Target, the thiamine-binding protein domain-containing protein from Bacillota (possibly one domain of a longer protein): MPVVEVKVLPIGTDEASISSYIRDCYAIADSAIGVNVTLTPTSTILEGSLANIFPVVEAMHRSPFYHGADRVVTTMTIDDRQDKPLDMVSLVTSVISDDALL
Starting binder, a nanobody and the first parent: QVQLVESGGGLVQAGDSLRLSCAASGRISDDYIMGWFRQAPGKERERVASILLKNGFTDYADSVKGRFTISRDNAKRTLYLQMNTLKPEDTAVYYCAAKEFLRGWYWGQGTQVTVSS

Predicted complex (target, then binder):
């Protein structure tokens, strides 16, 4: 199952508006069906099929324009592997060790 | 606290339509997500429709896309699920649900929908 990290960067806003954008983007992702969402300090992580994820990312990208952003830059990192299952827990566990404590 | 009360369930024939209603009381803000879940006997509860209150963003499970429509009436604090072209596979208890930012779901009591062929 693909894991996608999304960073939405609105241009032309102040710092107070940035946390509002982050909240709104997360809420859009959290309202999507078939997508698991995790908020990190720097990004929003989505788990699901790409067919489910891409429309969500488009909605997240458009969200800051409703709050007066003039320009939005959105970065996606897609981690997708075909030889075994992938999710947030397995990614963290594989980095820590065979004796994972998570 | 949020209280949710569903209504509008019943027994219908395949191809019929039903409209479910969910009356919400208590504290609800614009950053809540509301949705409809369903649970058939012996199956896990699944979200079938979802709406983000702040901006009206909606999503649907593939199994109901094009047939079901979620909507709300802010003045009456009511959530609706219009269910068209019902199939026997849609038979389930339907739950209204609401979720606060970074919290778990609040649930209604459920309303039974039975679709006979």
């Amino acid at each position: 199952m693909p894991v996608v990290e999304v960073k939405v960067l609105p241009i032309g806003t102040d710092e107070a508006s940035i946390s509002s954008y982050i909240r709104d983007c997360y809420a859009i992702a959290d309202s999507a069906i078939g997508v698991n969402v995790t908020l990190t300090p720097t990004s929003t992580i989505l788990e699901g099929s790409l067919a489910n994820i891409f429309p969500v990312v488009e909605a997240m990208h458009r969200s800051p324009f409703y709050h007066g952003a003039d320009r939005v830059v959105t970065t996606m990192t897609i981690d997708d592997r075909q030889d075994k299952p992938l999710d947030m827990v397995s990614l963290v566990t594989s980095v820590i060790s065979d004796d994972a404590l998570l | 606290q949020v209280q949710l009360v569903e209504s509008g369930g019943g027994l219908v024939q395949a191809g019929d339509s039903l409209r479910l209603s969910c009356a919400a009381s208590g504290r609800i803000s614009d950053d809540y997500i509301m949705g409809w879940f369903r649970q058939a006997p012996g199956k896990e509860r699944e979200r079938v429709a979802s709406i983000l209150l702040k901006n009206g963003f909606t999503d649907y499970a593939d199994s109901v896309k094009g047939r079901f429509t979620i909507s709300r009436d802010n003045a009456k604090r009511t959530l609706y699920l219009q269910m068209n072209t019902l199939k026997p596979e849609d038979t389930a208890v339907y739950y209204c649900a609401a979720k606060e930012f970074l919290r778990g779901w609040y649930w209604g009591q459920g309303t039974q929908v039975t679709v006979s062929s």

The starting design was modelled against a helical stretch of the target running from Arg23 to Ser31, the loop residues Ala32 and Ile33 just after it, and Ala59 on another helical segment. Numbering is sequential along each chain. The binder's CDR2 supplied Leu52 and Phe57 against nonpolar target residues, and Lys54 in a salt bridge with the target's Asp24. CDR3 placed Phe101 and Leu102 against Tyr26, with Lys99 paired to Asp30. Asp31 and Ile33 in CDR1 and Arg47 in the framework completed the main contacts.

All structures here are models, and every effect on binding is a computational call, based on how a structure prediction model scored the interface; nothing was measured.

## Round 1: Ser50Ile/Asp59Asn/Phe101Leu

According to the prediction, Ser50Ile/Asp59Asn/Phe101Leu made the binder far worse at holding the target, so the starting design stayed the parent. In the parent, the side chains of Ser50 and Asp59 in CDR2 hydrogen-bonded to the backbone of the target's Ser31 and Ile33, and Phe101 in CDR3 lay against Arg23 and Tyr26. The variant gave no trustworthy pose to compare. Isoleucine cannot make the hydrogen bond that Ser50 made, which may have contributed, but the three mutations were not separated.

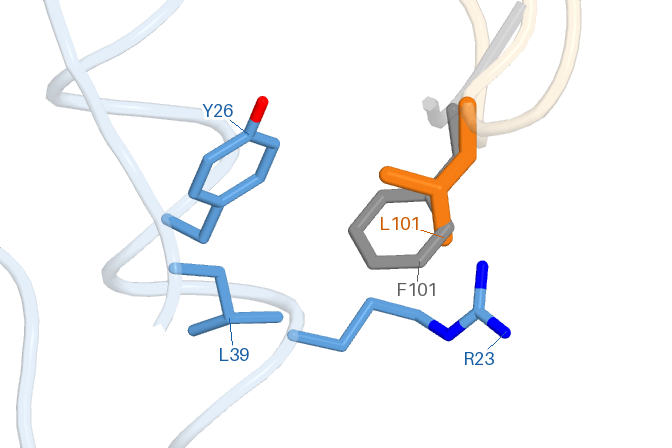
Phe101Leu near the target's Arg23, Tyr26 and Leu39, with the variant laid onto the earlier pose; the old side chain is gray, the new one orange and the target's residues blue. In every panel, a dashed line is a polar contact in that particular model; the text counts only contacts that most of the models share.

## Round 2: Leu52Asn

What Leu52Asn produced, where the target is concerned, was much weaker predicted binding, and the parent was unchanged. Leu52, in CDR2, had rested against the target's Ala27 and Ile28. With asparagine there, the model no longer settled on a dependable complex. The likely reason is polarity: asparagine is a poor match for a nonpolar patch. As the only mutation in the round, it carries the whole predicted loss.

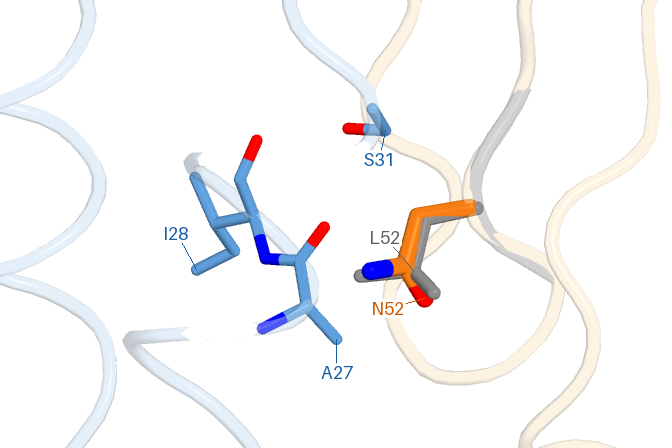
Leu52Asn beside the target's Ala27, Ile28 and Ser31, with the variant laid onto the earlier pose.

## Round 3: Asp31Pro/Asn55Asp/Asp59Tyr

Versus the parent, the Asp31Pro/Asn55Asp/Asp59Tyr variant was probably the weaker binder by a wide margin, and it was dropped. Asp31 in CDR1 had formed a salt bridge with the target's Arg23. In CDR2, Asp59 had touched Ala32 and Ile33 and hydrogen-bonded to the backbone of Ile33, while Asn55 had only grazed Ile28. The new interface could not be read with any certainty. Proline carries no charge to pair with Arg23, which may be part of the explanation, though the round cannot divide the loss among its mutations.

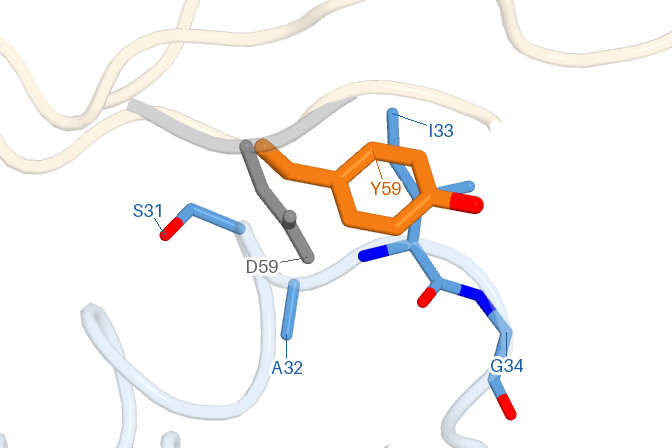
Asp59Tyr near the target's Ser31, Ala32, Ile33 and Gly34, with the variant laid onto the earlier pose.

## Round 4: Lys54Gln/Phe101His/Leu102Val

In comparison to the parent, the binder carrying Lys54Gln/Phe101His/Leu102Val showed a large predicted loss of affinity for the target, so the parent stood. Lys54 in CDR2 had been salt-bridged to the target's Asp24, while Phe101 and Leu102 in CDR3 had both been in contact with Tyr26. No convincing replacement for these contacts was modelled. Glutamine is neutral, so the charge pairing with Asp24 would be lost. That is a plausible contributor, but the two CDR3 mutations were made at the same time.

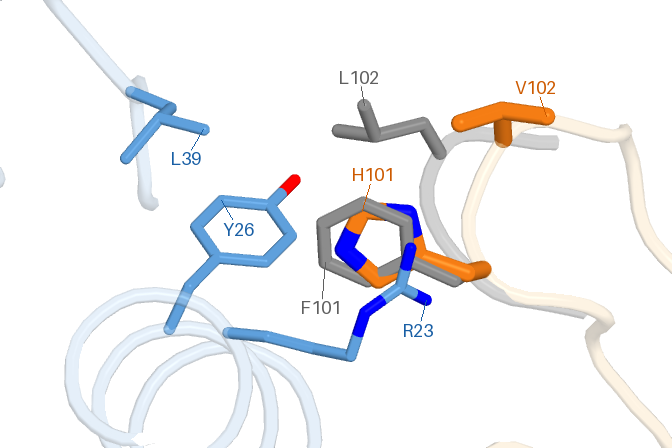
Phe101His and Leu102Val near the target's Arg23, Tyr26 and Leu39, with the variant laid onto the earlier pose.

## Round 5: Phe57Leu/Lys99Arg/Leu102Phe

According to the prediction, Phe57Leu/Lys99Arg/Leu102Phe made the binder far worse at holding the target, and the parent was kept. Phe57 in CDR2 had sat against the target's Ile28 and Ala59. In CDR3, Lys99 had been paired with Asp30 and Leu102 had touched Tyr26. The variant's placement was too uncertain to interpret. Arginine keeps the positive charge of lysine, so charge alone does not account for the drop, and the round does not show which mutation mattered most.

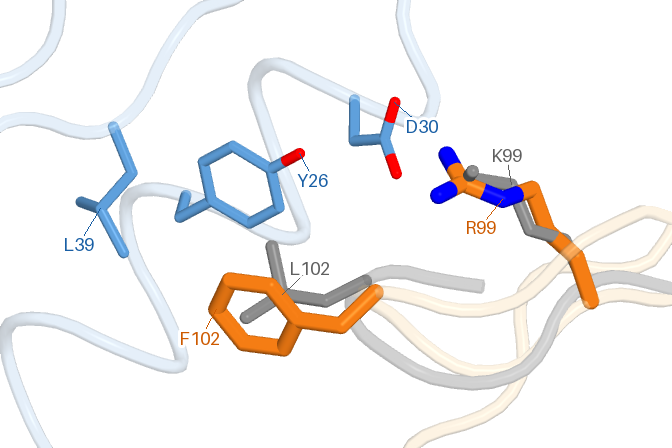
Lys99Arg and Leu102Phe near the target's Tyr26, Asp30 and Leu39, with the variant laid onto the earlier pose.

## Round 6: Phe101Trp

What Phe101Trp produced, where the target is concerned, was much weaker predicted binding, leaving the parent in place. Phe101, in CDR3, had been in contact with the target's Arg23 and Tyr26. Tryptophan is also aromatic, but the model did not commit to a clear binding mode for it. Its greater bulk may not have been accommodated beside those residues. This was a single mutation, so the predicted loss belongs to it.

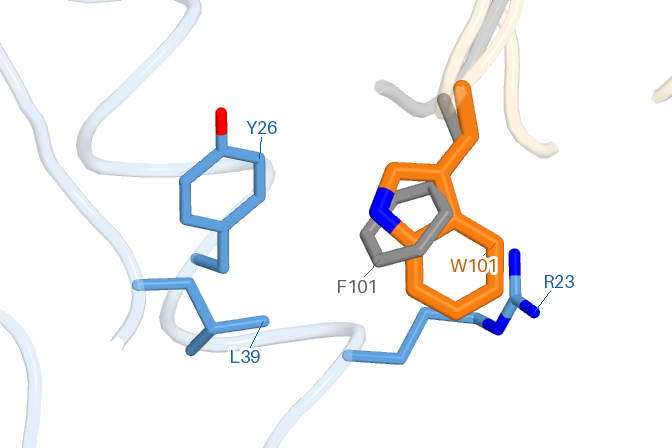
Phe101Trp beside the target's Arg23, Tyr26 and Leu39, with the variant laid onto the earlier pose.

## Round 7: Ile33Leu/Ser50Gly/Asp59Asn

Versus the parent, the Ile33Leu/Ser50Gly/Asp59Asn variant was probably the weaker binder, and the parent was retained. This time the new contacts could be read. Leu33 in CDR1 kept the target's Ser31 but lost Asp30. In CDR2, Gly50 had no lasting contact, where Ser50 had hydrogen-bonded to the backbone of Ser31. Asn59 hydrogen-bonded to the backbone of Ser31 instead of Ile33, still touched Ile33 and lost Ala32. The binder's Arg47 gained a hydrogen bond to the backbone of Ser31, evidently not enough to compensate. Glycine has no side chain to bond with, which may explain part of the loss.

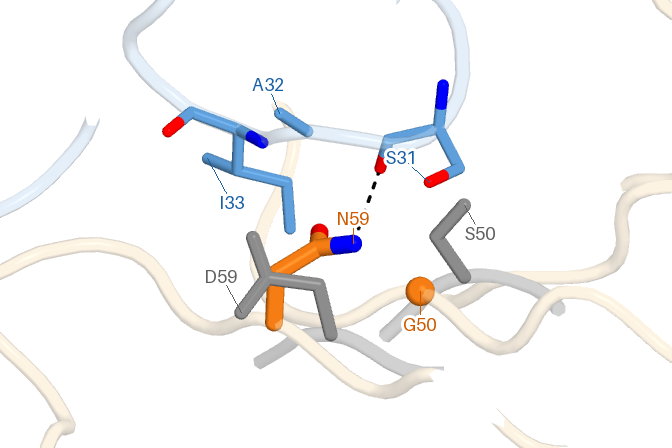
Ser50Gly and Asp59Asn near the target's Ser31, Ala32 and Ile33.

## Round 8: Asp31Arg/Ile33Leu/Phe101Tyr

In comparison to the parent, the binder carrying Asp31Arg/Ile33Leu/Phe101Tyr showed a large predicted loss of affinity for the target, and it was not adopted. In CDR1, Asp31 had paired with the target's Arg23 and Ile33 had touched Asp30 and Ser31; in CDR3, Phe101 had met Arg23 and Tyr26. The modelled complex was not firm enough to show what replaced them. Arginine at position 31 would put a positive charge where the negative one had faced Arg23, probably an unfavorable swap, though its share of the loss is unknown.

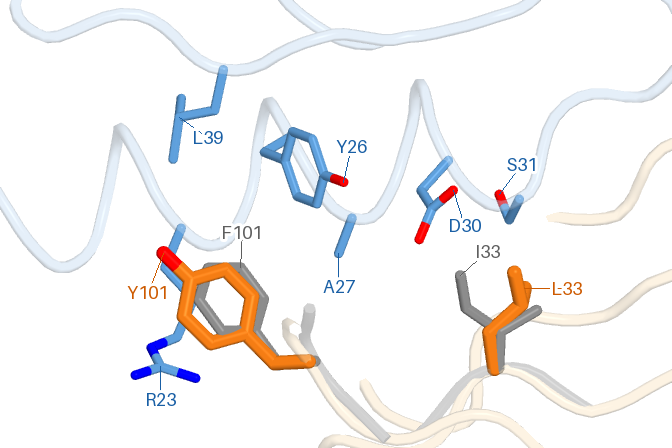
Ile33Leu and Phe101Tyr near target residues including Arg23, Tyr26, Asp30 and Ser31, with the variant laid onto the earlier pose.

## Round 9: Leu52Phe

According to the prediction, Leu52Phe made the binder better at holding the target, and this variant became the new parent. Leu52 in CDR2 had rested on the target's Ala27 and Ile28; Phe52 kept both and also reached Asp24. Around it, the binder's Ile33 gained contact with Ala27, and its Phe57 with Ser31. The larger, still nonpolar side chain probably covers more of this surface.

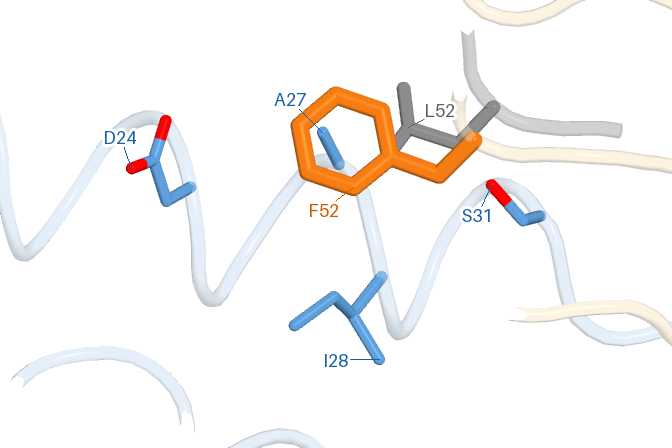
Leu52Phe near the target's Asp24, Ala27, Ile28 and Ser31.

## Round 10: Asn55Val

What Asn55Val produced, where the target is concerned, was essentially unaltered predicted binding, so the Phe52 design remained the parent, still with Asn55. That asparagine, in CDR2, had made only slight contact with the target's Ile28. Val55 sat against both Ile28 and Tyr66, and the binder's Phe57 also gained Ala32. A nonpolar side chain suits Ile28, yet the added contacts brought no clear predicted benefit, and the contacts do not show why.

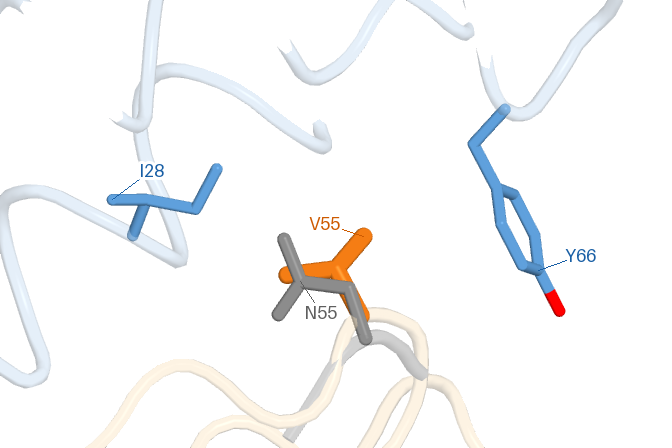
Asn55Val near the target's Ile28 and Tyr66.

## Round 11: Phe57Tyr

Versus the parent, the Phe57Tyr variant was probably an equally good binder, and the parent kept Phe57. Phenylalanine and tyrosine at this CDR2 position touched the same target residues: Ile28, Ser31 and Ala59. Both side chains are aromatic and similar in size, which likely explains the even result. The added hydroxyl brought no new contact.

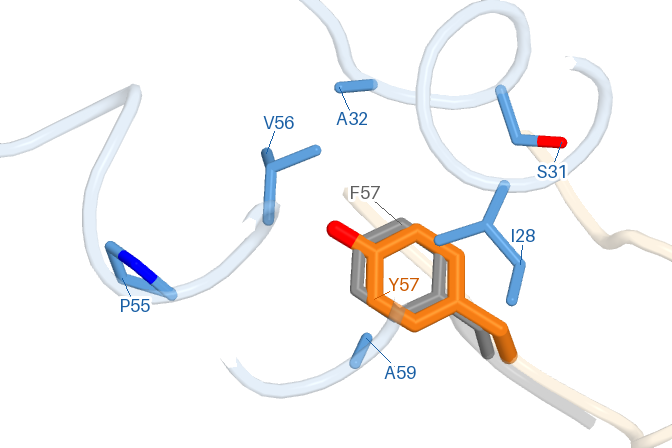
Phe57Tyr near target residues including Ile28, Ser31 and Ala59.

## Round 12: Ile33Asp/Asn55Ser/Phe101Tyr

In comparison to the parent, the binder carrying Ile33Asp/Asn55Ser/Phe101Tyr showed a large predicted loss of affinity for the target, and the parent was unchanged. Here the binder was modelled in a different pose. Ile33 in CDR1 had touched the target's Ala27, Asp30 and Ser31; Asp33 instead formed a salt bridge with Arg62 and lay against Tyr66. Tyr101 in CDR3 met Arg62 and Phe65 rather than Arg23 and Tyr26, and Ser55 in CDR2 made only marginal contact with Pro55 and Ala59. A negative charge at position 33 would fit poorly near Asp30, which may have favored the shift, but the mutations were not isolated.

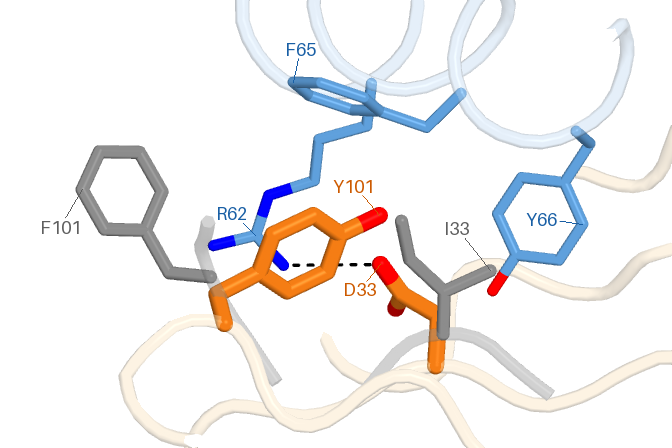
Ile33Asp and Phe101Tyr near the target's Arg62, Phe65 and Tyr66, with the old binder laid onto the new pose.

## Round 13: Lys54Ile

According to the prediction, Lys54Ile made the binder far worse at holding the target, and the parent was retained. In the parent, Lys54 in CDR2 was salt-bridged to the target's Asp24 and also touched His67. The isoleucine variant yielded no pose worth relying on. Isoleucine has no charge to offer Asp24, the probable reason for the drop, and no other mutation was present to share it.

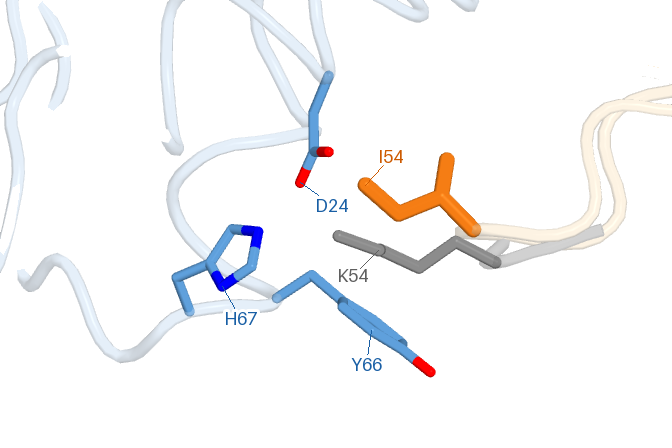
Lys54Ile near the target's Asp24, Tyr66 and His67, with the variant laid onto the earlier pose.

## Round 14: Phe52Leu/Lys99Arg/Phe101Ser

What Phe52Leu/Lys99Arg/Phe101Ser produced, where the target is concerned, was much weaker predicted binding, so nothing was carried forward. Phe52 in CDR2 had covered the target's Asp24, Ala27 and Ile28. In CDR3, Lys99 had paired with Asp30 and Phe101 had touched Arg23 and Tyr26. The model offered no secure view of the altered interface. Serine is small and polar, so it could hardly replace the aromatic surface of Phe101; that is a likely factor, not a proven one, among three mutations.

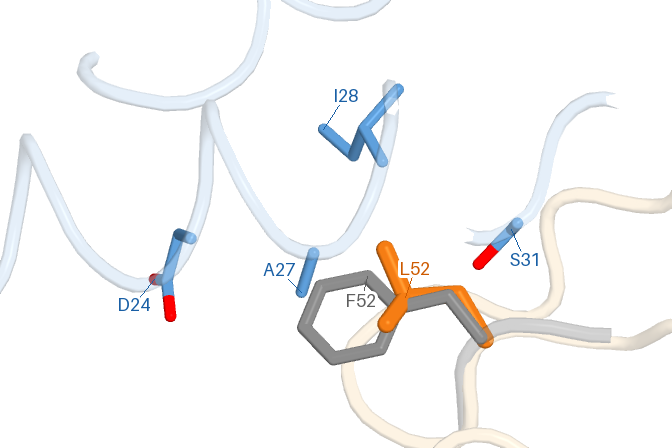
Phe52Leu near the target's Asp24, Ala27, Ile28 and Ser31, with the variant laid onto the earlier pose.

## Round 15: Ser50Trp/Asp59Val/Phe101Leu

Versus the parent, the Ser50Trp/Asp59Val/Phe101Leu variant was probably much the weaker binder, and it was set aside. In CDR2, Ser50 had touched the target's Ser31 and Ile33 and hydrogen-bonded to the backbone of Ser31, while Asp59 had touched Ala32 and hydrogen-bonded to the backbone of Ile33. Phe101 in CDR3 had met Arg23 and Tyr26. The resulting arrangement remained unresolved. Valine cannot form the hydrogen bond Asp59 made, a possible contributor alongside the other two mutations.

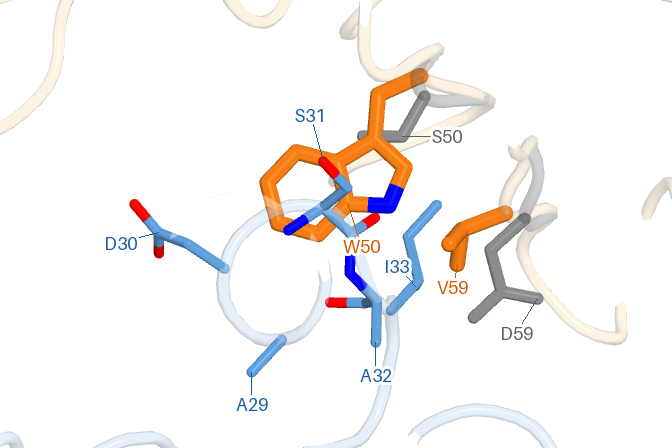
Ser50Trp and Asp59Val near target residues including Ser31, Ala32 and Ile33, with the variant laid onto the earlier pose.

## Round 16: Lys54Tyr

In comparison to the parent, the binder carrying Lys54Tyr showed a large predicted loss of affinity for the target, and Lys54 stayed. This CDR2 lysine had made a salt bridge with the target's Asp24 and touched His67. Tyrosine left the model without a clear interface. It is large and can be polar, but it lacks lysine's positive charge, which is probably what Asp24 calls for. The mutation was tested alone.

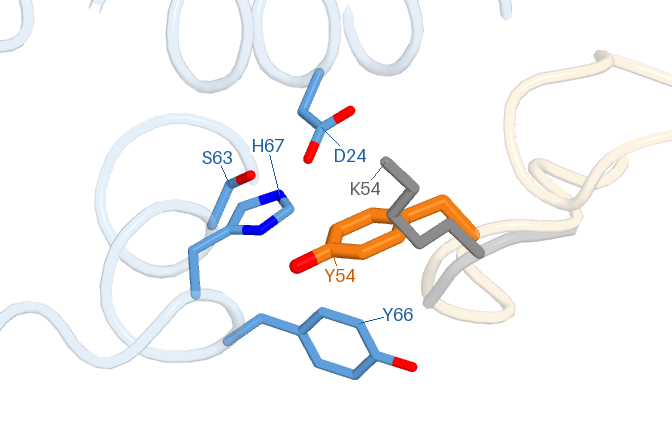
Lys54Tyr near the target's Asp24, Ser63, Tyr66 and His67, with the variant laid onto the earlier pose.

## Round 17: Tyr32Phe/Asn55Val/Gly104Pro

According to the prediction, Tyr32Phe/Asn55Val/Gly104Pro made the binder better at holding the target, and it replaced the parent. Val55 in CDR2 again touched the target's Ile28 and Tyr66, where Asn55 had made little contact. Positions 32 in CDR1 and 104 in CDR3 had no steady target contact before or after. Asn55Val alone had left the prediction about level on this same parent, so it does not by itself account for the gain. One or both of the other mutations, or the combination, may matter, but the contacts do not say how.

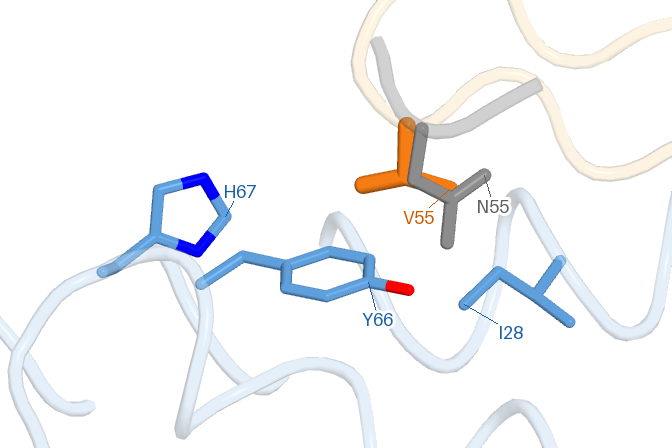
Asn55Val near the target's Ile28, Tyr66 and His67.

## The resulting design

The round 17 variant was the overall best, predicted to bind far better than the starting design. It carries Tyr32Phe, Leu52Phe, Asn55Val and Gly104Pro.

Best binder: QVQLVESGGGLVQAGDSLRLSCAASGRISDDFIMGWFRQAPGKERERVASIFLKVGFTDYADSVKGRFTISRDNAKRTLYLQMNTLKPEDTAVYYCAAKEFLRPWYWGQGTQVTVSS

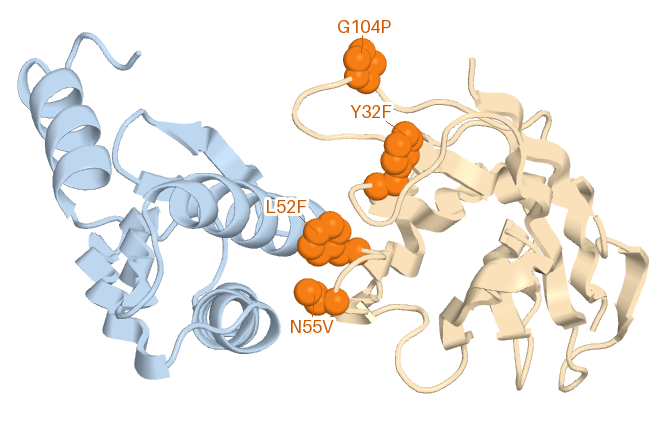
The whole complex, with the target in pale blue, the binder in pale orange and the side chains that differ from the start as orange spheres.

## What this target wants from a binder

The predictions favor a large nonpolar side chain at position 52, against the target's Ala27 and Ile28. Phenylalanine improved on leucine, while asparagine was far worse. Position 54 calls for a positive charge facing Asp24: isoleucine and tyrosine each brought a large predicted loss on their own. At 101, phenylalanine suits the surface around Arg23 and Tyr26. Tryptophan alone was far worse, and no combination that replaced this phenylalanine did well.

Position 57 accepts phenylalanine or tyrosine equally; leucine was tried only in company. Valine at 55 is tolerated and touches Ile28 and Tyr66, but showed no clear benefit alone.

Elsewhere the lessons are softer, because the mutations came in groups. Keeping Ser50 and Asp59, which hydrogen-bond to the target's backbone at Ser31 and Ile33, is the safer choice, as is keeping Ile33 and Leu102. Lys99 pairs with Asp30, and whether arginine could serve there remains open. Replacing Asp31 coincided with large losses, but its salt bridge with Arg23 is absent from the best design's model, where it lies near Asp24 instead, so its value is uncertain. Arg47 was never varied.

The main things to avoid are a polar side chain at 52, loss of the positive charge at 54 and extra bulk at 101. The gain that came with Tyr32Phe and Gly104Pro is a reminder that positions away from the interface may matter too, though testing each alone would be needed to tell.